The target is the bacterial excinuclease ATPase subunit.

Target sequence: MKKMISVAVMAAATLASSAASAGNDMLKLPIEGAMAANDAQARLGNSVKFFFAGQPTPAVASKIITDKTSQRTNGFGKSPEKACNYVFLSAMLQLQKRAQDLGADAVINIVSNFKNVEFASATEFECADGALMAGVALKGDFVKLAK

Starting minibinder sequence: DNLELLPEFKIIEEEEDPDMEGEYIRVYFDKKTKKHIGEYKLSGKISRAVLSPEEAKIFFSDMKNLEKEGKIKLIQ

Predicted starting complex, target first:
Amino acid sequence: MKKMISVAVMAAATLASSAASAGNDMLKLPIEGAMAANDAQARLGNSVKFFFAGQPTPAVASKIITDKTSQRTNGFGKSPEKACNYVFLSAMLQLQKRAQDLGADAVINIVSNFKNVEFASATEFECADGALMAGVALKGDFVKLAK
Amino acid sequence: DNLELLPEFKIIEEEEDPDMEGEYIRVYFDKKTKKHIGEYKLSGKISRAVLSPEEAKIFFSDMKNLEKEGKIKLIQ
């Protein structure tokens, strides 16, 4: 089975990280930059719409579920920006796949959700950038939009 | 081929996530080319990189640091 990891206590590592912000490798990077990288717009297409928390969102007909994804990629030998933009796209593609499986029109109120600590921004996402790996965690509401 | 697997490292998860099951970092030594190869399995994808001598030094140093931080663990 999966490894058990202290969820709420390691979110308190967020408290230790905020006390030692310098010891936590959480980066805040522009969503626009990540969407401009790695052919992201073409790969995500337009069948599912994505709206981060704070962005203007179309009228919602119904909410299907709130759900999340966490992705990691090889960061060795890559700039933080490059690794983070790549893994951001990986996370967005997982949201897209899940939305398609659920019959959702959009994922809205998307927040960064590393270690279940939310970071809500209309313009930035969080990336855990380490020596060998980069990671992005996203959470959002899967919805059907009003016609 | 003539790849010798060096010790494998398991990535330490801080929370349960089915998407992270089976993730690892491996290093091989290619006896034919005399170069190290790093292999990652992350988020369901496997990738490899041939490491120059300088890259191998950095790679091993980074692995040692992650192990010290409890973020990876040597697997026998």

Every structure and every effect on binding described here is a computed prediction, not a measurement.

## Trial 1: Glu15Tyr

After Glu15Tyr, is the binder predicted to attach better than the starting design, our first baseline?

Result: No, it is predicted to attach less well. Glu15, in a binder loop, hydrogen-bonds to target Asn116. The bulky, uncharged tyrosine leaves the binder without a reliable placement, so its contacts cannot be read. Glu15 stays.

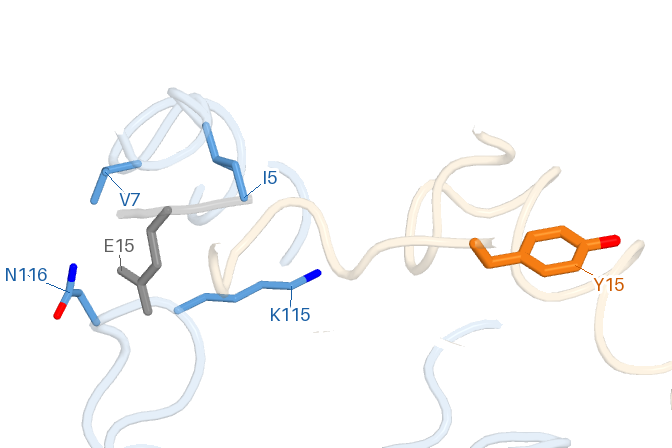
Glu15Tyr overlaid on the baseline pose near target Lys115 and Asn116, with the old side chain gray, the new one orange and target residues blue. Each close-up shows one of several predicted models, with close polar atoms joined by dashes; the text follows the consensus of the predictions, so the two can differ.

## Trial 2: Glu14Asp

What does Glu14Asp do to the predicted strength of the complex?

Result: It weakens it. The binder's loop residue Glu14 forms a salt bridge with target Lys115. Aspartate keeps the charge on a shorter side chain, but the variant's position is too uncertain to show what causes the loss. The baseline stands.

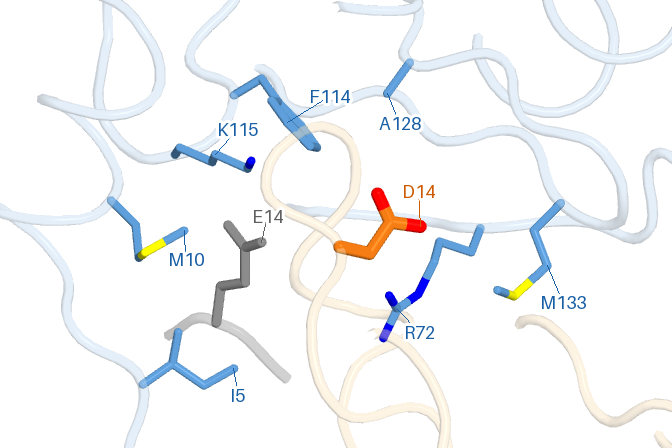
Glu14Asp overlaid on the baseline pose, with target Arg72, Phe114 and Lys115.

## Trial 3: Glu14Asp and Glu15Asp

Do Glu14Asp and Glu15Asp together make this a weaker binder in the prediction?

Result: Yes, a weaker predicted binder. Both loop glutamates, which reach target Lys115 and Asn116 respectively, lose a carbon, and again no dependable arrangement emerges. Preserving charge is evidently not enough to make an edit harmless. Neither is kept.

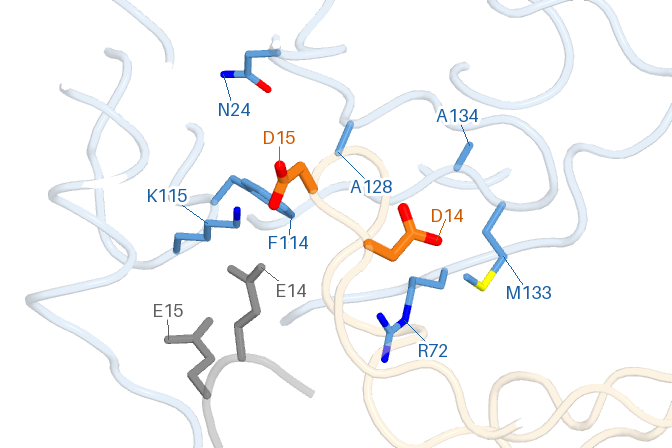
Glu14Asp and Glu15Asp overlaid on the baseline pose, with target Arg72, Lys115 and Met133.

## Trial 4: Glu14Val

Would you expect the binder to attach better after Glu14Val?

Result: No, predicted attachment is about as before. Valine gives up the salt bridge to target Lys115 and only grazes target Arg72. The binder shifts, and its Tyr40 loses a hydrogen bond to the backbone of target Leu132. The salt bridge therefore seems dispensable, although the baseline keeps Glu14.

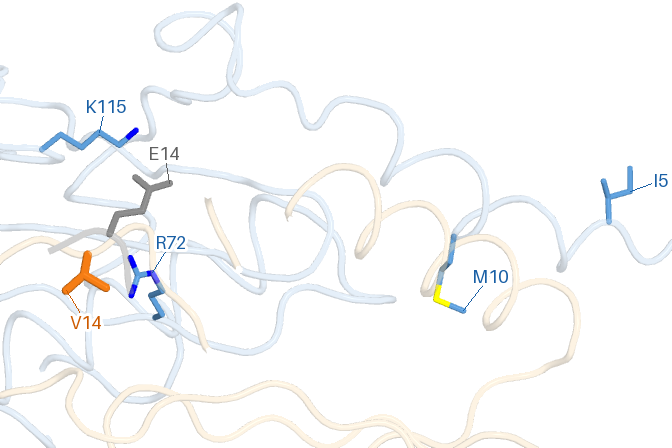
Glu14Val with target Arg72 and Lys115.

## Trial 5: Ala49Asn

How does Ala49Asn affect the modelled strength of the complex?

Result: It strengthens it. Ala49, on the binder's fourth strand, has no lasting contact with the target. Asparagine hydrogen-bonds to target Asn74 and rests against target Phe76, while binder Ser47 also gains a hydrogen bond to that Asn74. An amide can both donate and accept hydrogen bonds, which probably suits it to pairing with another amide. Ala49Asn joins the baseline.

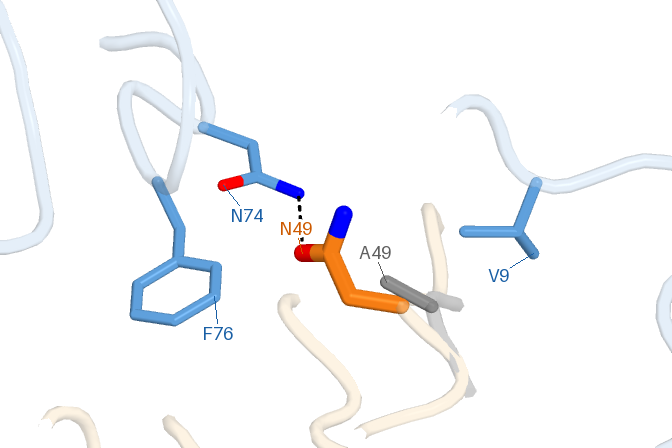
Ala49Asn with target Asn74 and Phe76, the old binder overlaid on the new pose.

## Trial 6: Asp62Phe

Is Asp62Phe predicted to make this a weaker binder?

Result: Not weaker, just equivalent in the prediction. Asp62, on the binder's helix, lies against target Ala131 and Leu132. Phenylalanine keeps those contacts and also reaches target Phe76, so an extra hydrophobic contact need not bring a gain. The edit is not carried forward.

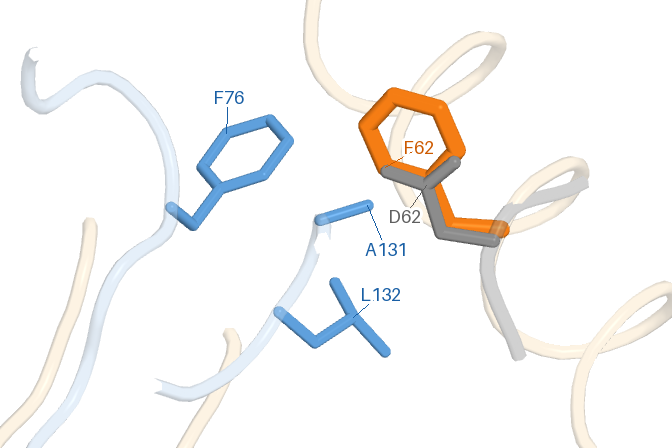
Asp62Phe with target Phe76, Ala131 and Leu132.

## Trial 7: Tyr40Phe

Can you say whether the modelled binder attaches better after Tyr40Phe?

Result: Yes, it is predicted to attach far better. Tyr40, on the binder's third strand, touches target Asn74, Leu132 and Met133 and hydrogen-bonds to the Leu132 backbone. Phenylalanine, lacking the hydroxyl, keeps only the packing against Asn74 and Leu132. Elsewhere, binder Leu66 meets target Ala131, and binder Lys71 hydrogen-bonds to target Asn24.

A polar group must shed water to enter an interface, and this hydroxyl's bond may not repay that cost. Tyr40Phe enters the baseline.

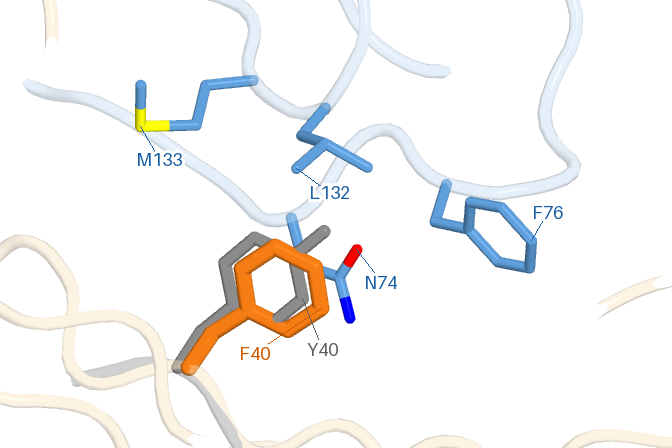
Tyr40Phe with target Asn74, Phe76, Leu132 and Met133.

## Trial 8: Ile25Thr

What does Ile25Thr do to the computed strength of the complex?

Result: It weakens it. Ile25, on the binder's second strand, brushes target Leu132 and Met133, whereas the smaller, more polar threonine holds no contact. Binder Ser43 gains a hydrogen bond to target Gln71, but binder Glu14 and Lys71 lose their links to target Lys115 and Asn24. Isoleucine may support the hydrophobic patch more than its light touch suggests, and it stays.

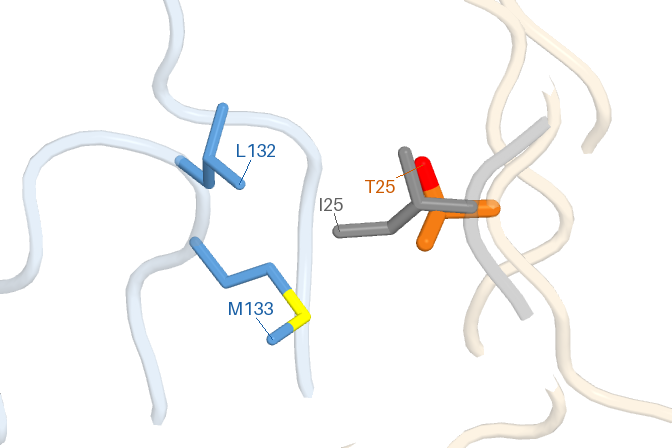
Ile25Thr with target Leu132 and Met133.

## Trial 9: Met20His

Does Met20His make this a weaker binder in the model?

Result: Not weaker; it is predicted to be stronger, in fact. Met20, in a binder loop, leans on target Ser70 and Arg72. Histidine touches both, hydrogen-bonds to both and also contacts target Gln71, although binder Lys71 loses its bond to target Asn24. A ring with polar nitrogens plausibly suits this polar strand better than methionine does. The baseline takes Met20His.

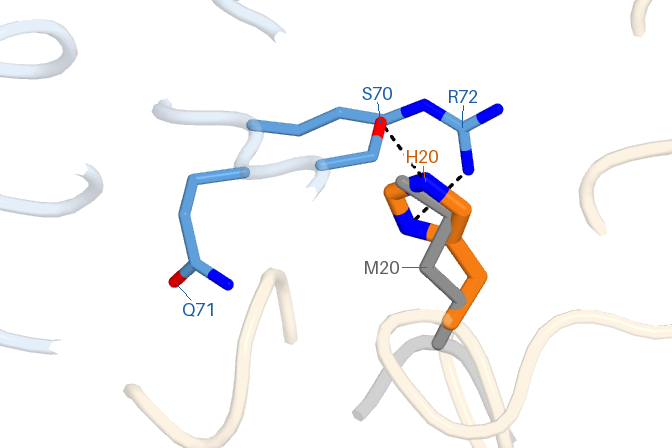
Met20His with target Ser70, Gln71 and Arg72.

## Trial 10: Glu13Lys

After Glu13Lys, should we expect the binder to attach better?

Result: No, it is predicted to attach less well. Glu13, in a binder loop, forms a salt bridge with target Arg72, while lysine finds no stable partner on the target. Reversing the charge removes an attraction to the positive arginine, the likely cause of the loss. Glu13 remains.

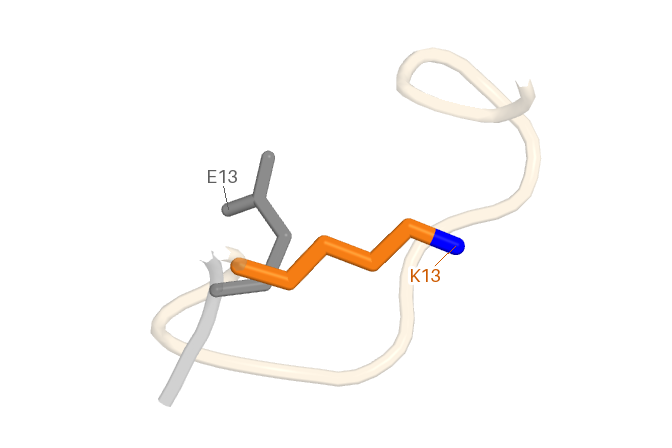
Glu13Lys, the old binder overlaid on the new pose, with no target residue near enough to draw.

## Trial 11: Asp62Ala and Met63Leu

What do Asp62Ala and Met63Leu together do to the predicted strength of the complex?

Result: They strengthen it. Both helix positions touch target Leu132 before and after, though position 62 gives up target Ala131. Binder Glu15 also picks up a hydrogen bond to target Asn116, as it had in the starting design. Removing a charge beside a hydrophobic residue may help, as may leucine's shape, but the effects cannot be separated. Both edits join the baseline.

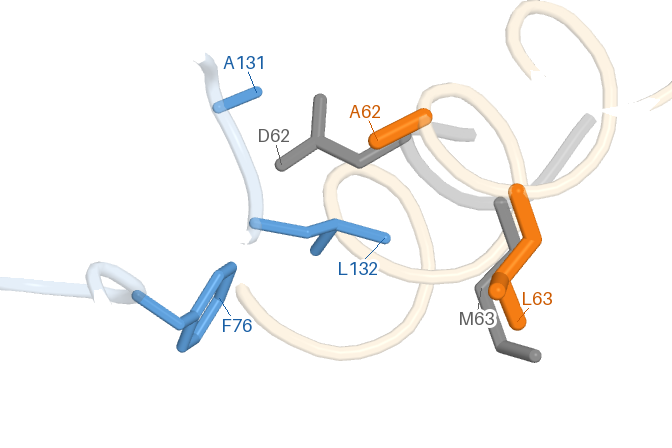
Asp62Ala and Met63Leu with target Phe76, Ala131 and Leu132.

## Trial 12: Glu23Val and Phe59Met

Can you tell whether Glu23Val with Phe59Met gives a weaker predicted binder?

Result: Yes, a far weaker one in the prediction. Valine removes the salt bridge from the binder's loop residue Glu23 to target Arg72. On the helix, Phe59 spans target Phe76 and Leu132, whereas methionine reaches only Phe76. Hydrogen bonds also disappear from binder Glu15 to target Asn116, and from binder Asp19 and His20 to target Ser70. Either edit, or both, could be responsible, and neither is kept.

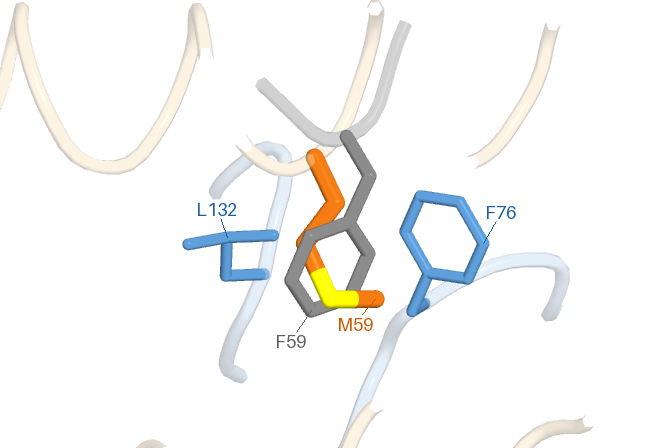
Phe59Met with target Phe76 and Leu132.

## Trial 13: Leu42Tyr

Does the modelled binder attach better after Leu42Tyr?

Result: No, it is predicted to attach less well. Leu42, on the binder's third strand, nestles against target Arg72, Thr73 and Met133. Tyrosine adds contact with target Asn74 and a hydrogen bond to the target's Leu132 backbone. However, binder Ile11 and Ile25 both lose touch with target Met133.

The larger ring may disturb its neighbours' packing, outweighing even the relief of binder Lys45 no longer lying near the similarly charged target Arg43. Leu42 stays.

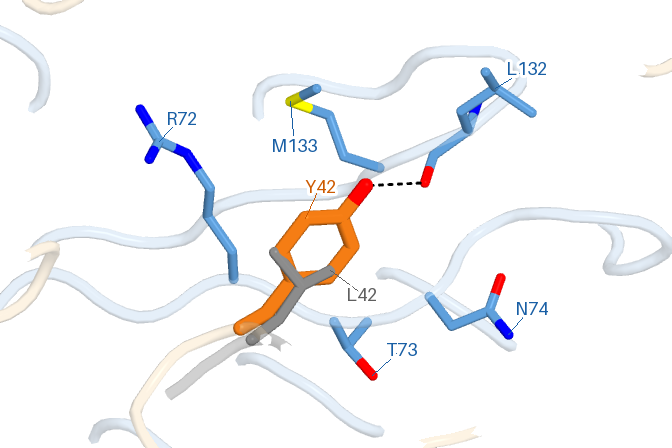
Leu42Tyr with target Arg72, Thr73, Asn74, Leu132 and Met133.

## Trial 14: Phe40Tyr and Ser43Asp

How do Phe40Tyr and Ser43Asp change the computed strength of the complex?

Result: They weaken it. Tyrosine hydrogen-bonds to target Asn74 and the Leu132 backbone, and trades contact with target Phe76 for Met133. The binder's loop residue Ser43 bonds to target Gln71 and the Arg72 backbone, while aspartate merely skims target Gln71 and Ser90. Binder Asp19 and His20 lose bonds around target Thr69 and Ser70, though His20 gains one to the Ser70 backbone.

Trial 7 casts suspicion on the hydroxyl, but losing serine's bonds may matter too. The baseline is unchanged.

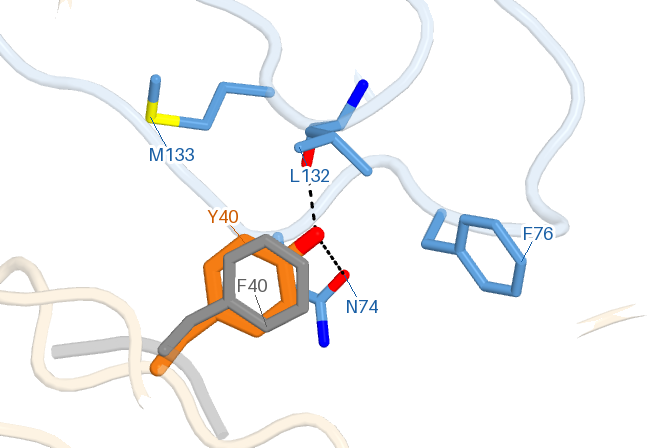
Phe40Tyr with target Asn74, Phe76, Leu132 and Met133.

## Trial 15: His20Gln

Is His20Gln expected to make this a weaker binder?

Result: Yes, the predicted binding is weaker. Glutamine still hydrogen-bonds to target Arg72 and finds the backbone of target Ser70, but lacks histidine's close fit along that strand. Binder Asp19 loses its bonds to target Thr69 and Ser70, and binder Glu15 its bond to target Asn116. The ring's shape thus seems to matter alongside its polarity. His20 is retained.

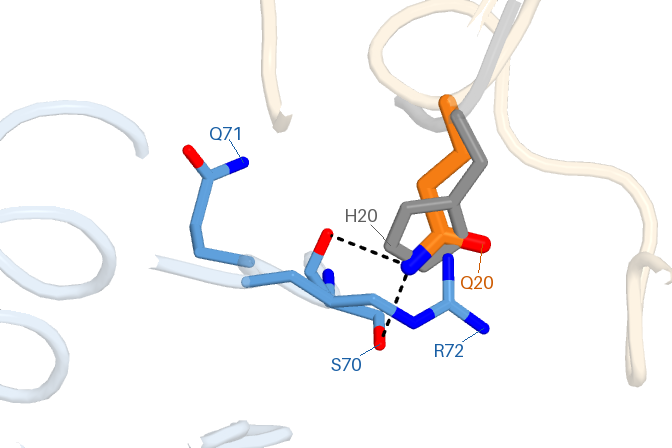
His20Gln with target Ser70, Gln71 and Arg72.

## Trial 16: Ala62Gln

After Ala62Gln, is the binder predicted to attach better?

Result: No, about as before. Alanine on the binder's helix touches target Leu132, and the longer glutamine reaches target Ala131 as well. Meanwhile, binder Ser43 loses its hydrogen bond to target Gln71. As in trial 6, extra reach here brings no evident benefit, and Ala62 stays.

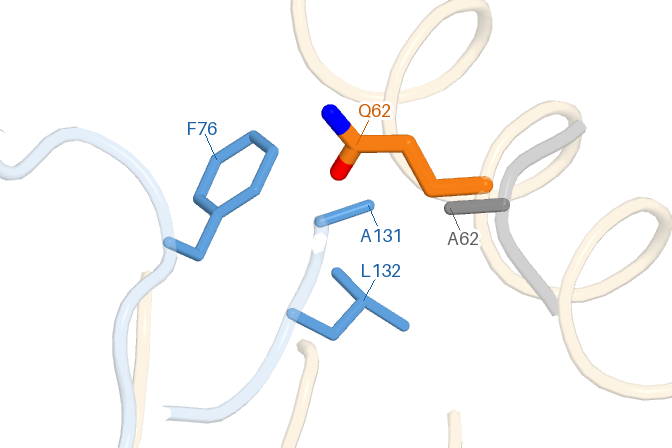
Ala62Gln with target Phe76, Ala131 and Leu132.

## Trial 17: Ala62Ser

What does Ala62Ser do to the modelled strength of the complex?

Result: Nothing notable. Serine sits against target Leu132 as alanine does. Binder Ser43 loses its bond to target Gln71, while binder Lys45 no longer lies close to the positive target Arg43, changes that may offset each other. The baseline keeps alanine.

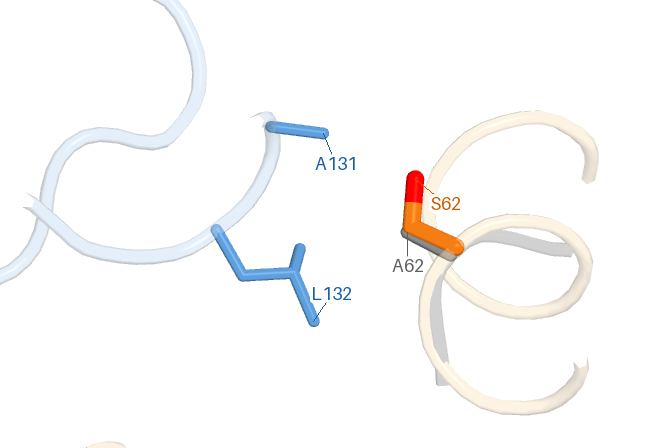
Ala62Ser with target Ala131 and Leu132.

## Trial 18: Leu63Phe

Would you expect Leu63Phe to make this a weaker binder?

Result: Yes, it is predicted to be weaker. Both side chains contact target Leu132 from the binder's helix, but with phenylalanine the binder shifts on the target. The contacts alone do not explain the loss, though the rigid ring may be too bulky here. Leu63 remains.

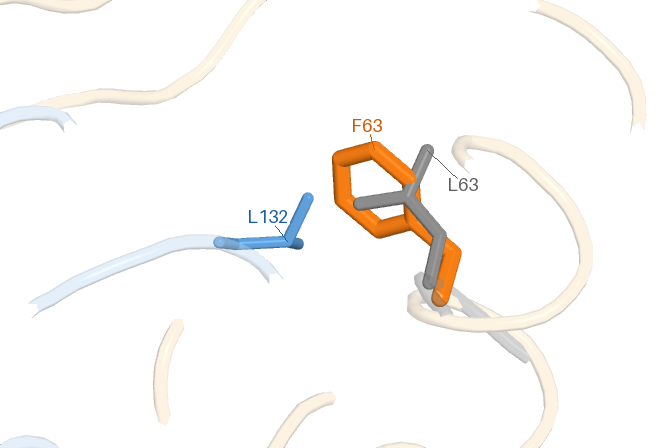
Leu63Phe with target Leu132, the old binder overlaid on the new pose.

## What this target wants

The best design of the series is the baseline set in trial 11, carrying Met20His, Tyr40Phe, Ala49Asn, Asp62Ala and Met63Leu. It is predicted to bind far better than the starting design, with a confidently modelled interface.

Final sequence: DNLELLPEFKIIEEEEDPDHEGEYIRVYFDKKTKKHIGEFKLSGKISRNVLSPEEAKIFFSALKNLEKEGKIKLIQ

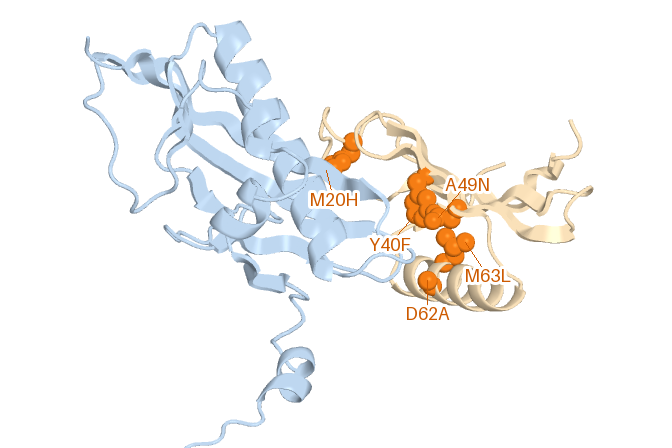
The whole final complex, with the target pale blue, the binder pale orange and side chains that differ from the start as orange spheres.

Around target Phe76, Leu132 and Met133, the predictions favor well-fitted hydrophobic side chains on the binder: phenylalanine at 40, isoleucine at 25 and leucine at 42 and 63. Binder Phe59 spans this patch too, though it is never edited alone. Binder position 62 is tolerant, with alanine, serine and glutamine faring alike.

Along the target strand from Ser70 to Asn74, they favor binder residues that combine hydrogen bonding with close packing, namely His20, Asn49 and possibly Ser43. Target Arg72 pairs with binder Glu13 and Glu23, with the evidence for an acidic side chain more direct at 13.

The predictions disfavor tyrosine at binder positions 15, 40 and 42, aspartate at 14, lysine at 13, threonine at 25 and phenylalanine at 63. Beside the target's hydrophobic patch, they favor a snug nonpolar fit over an added hydrogen bond.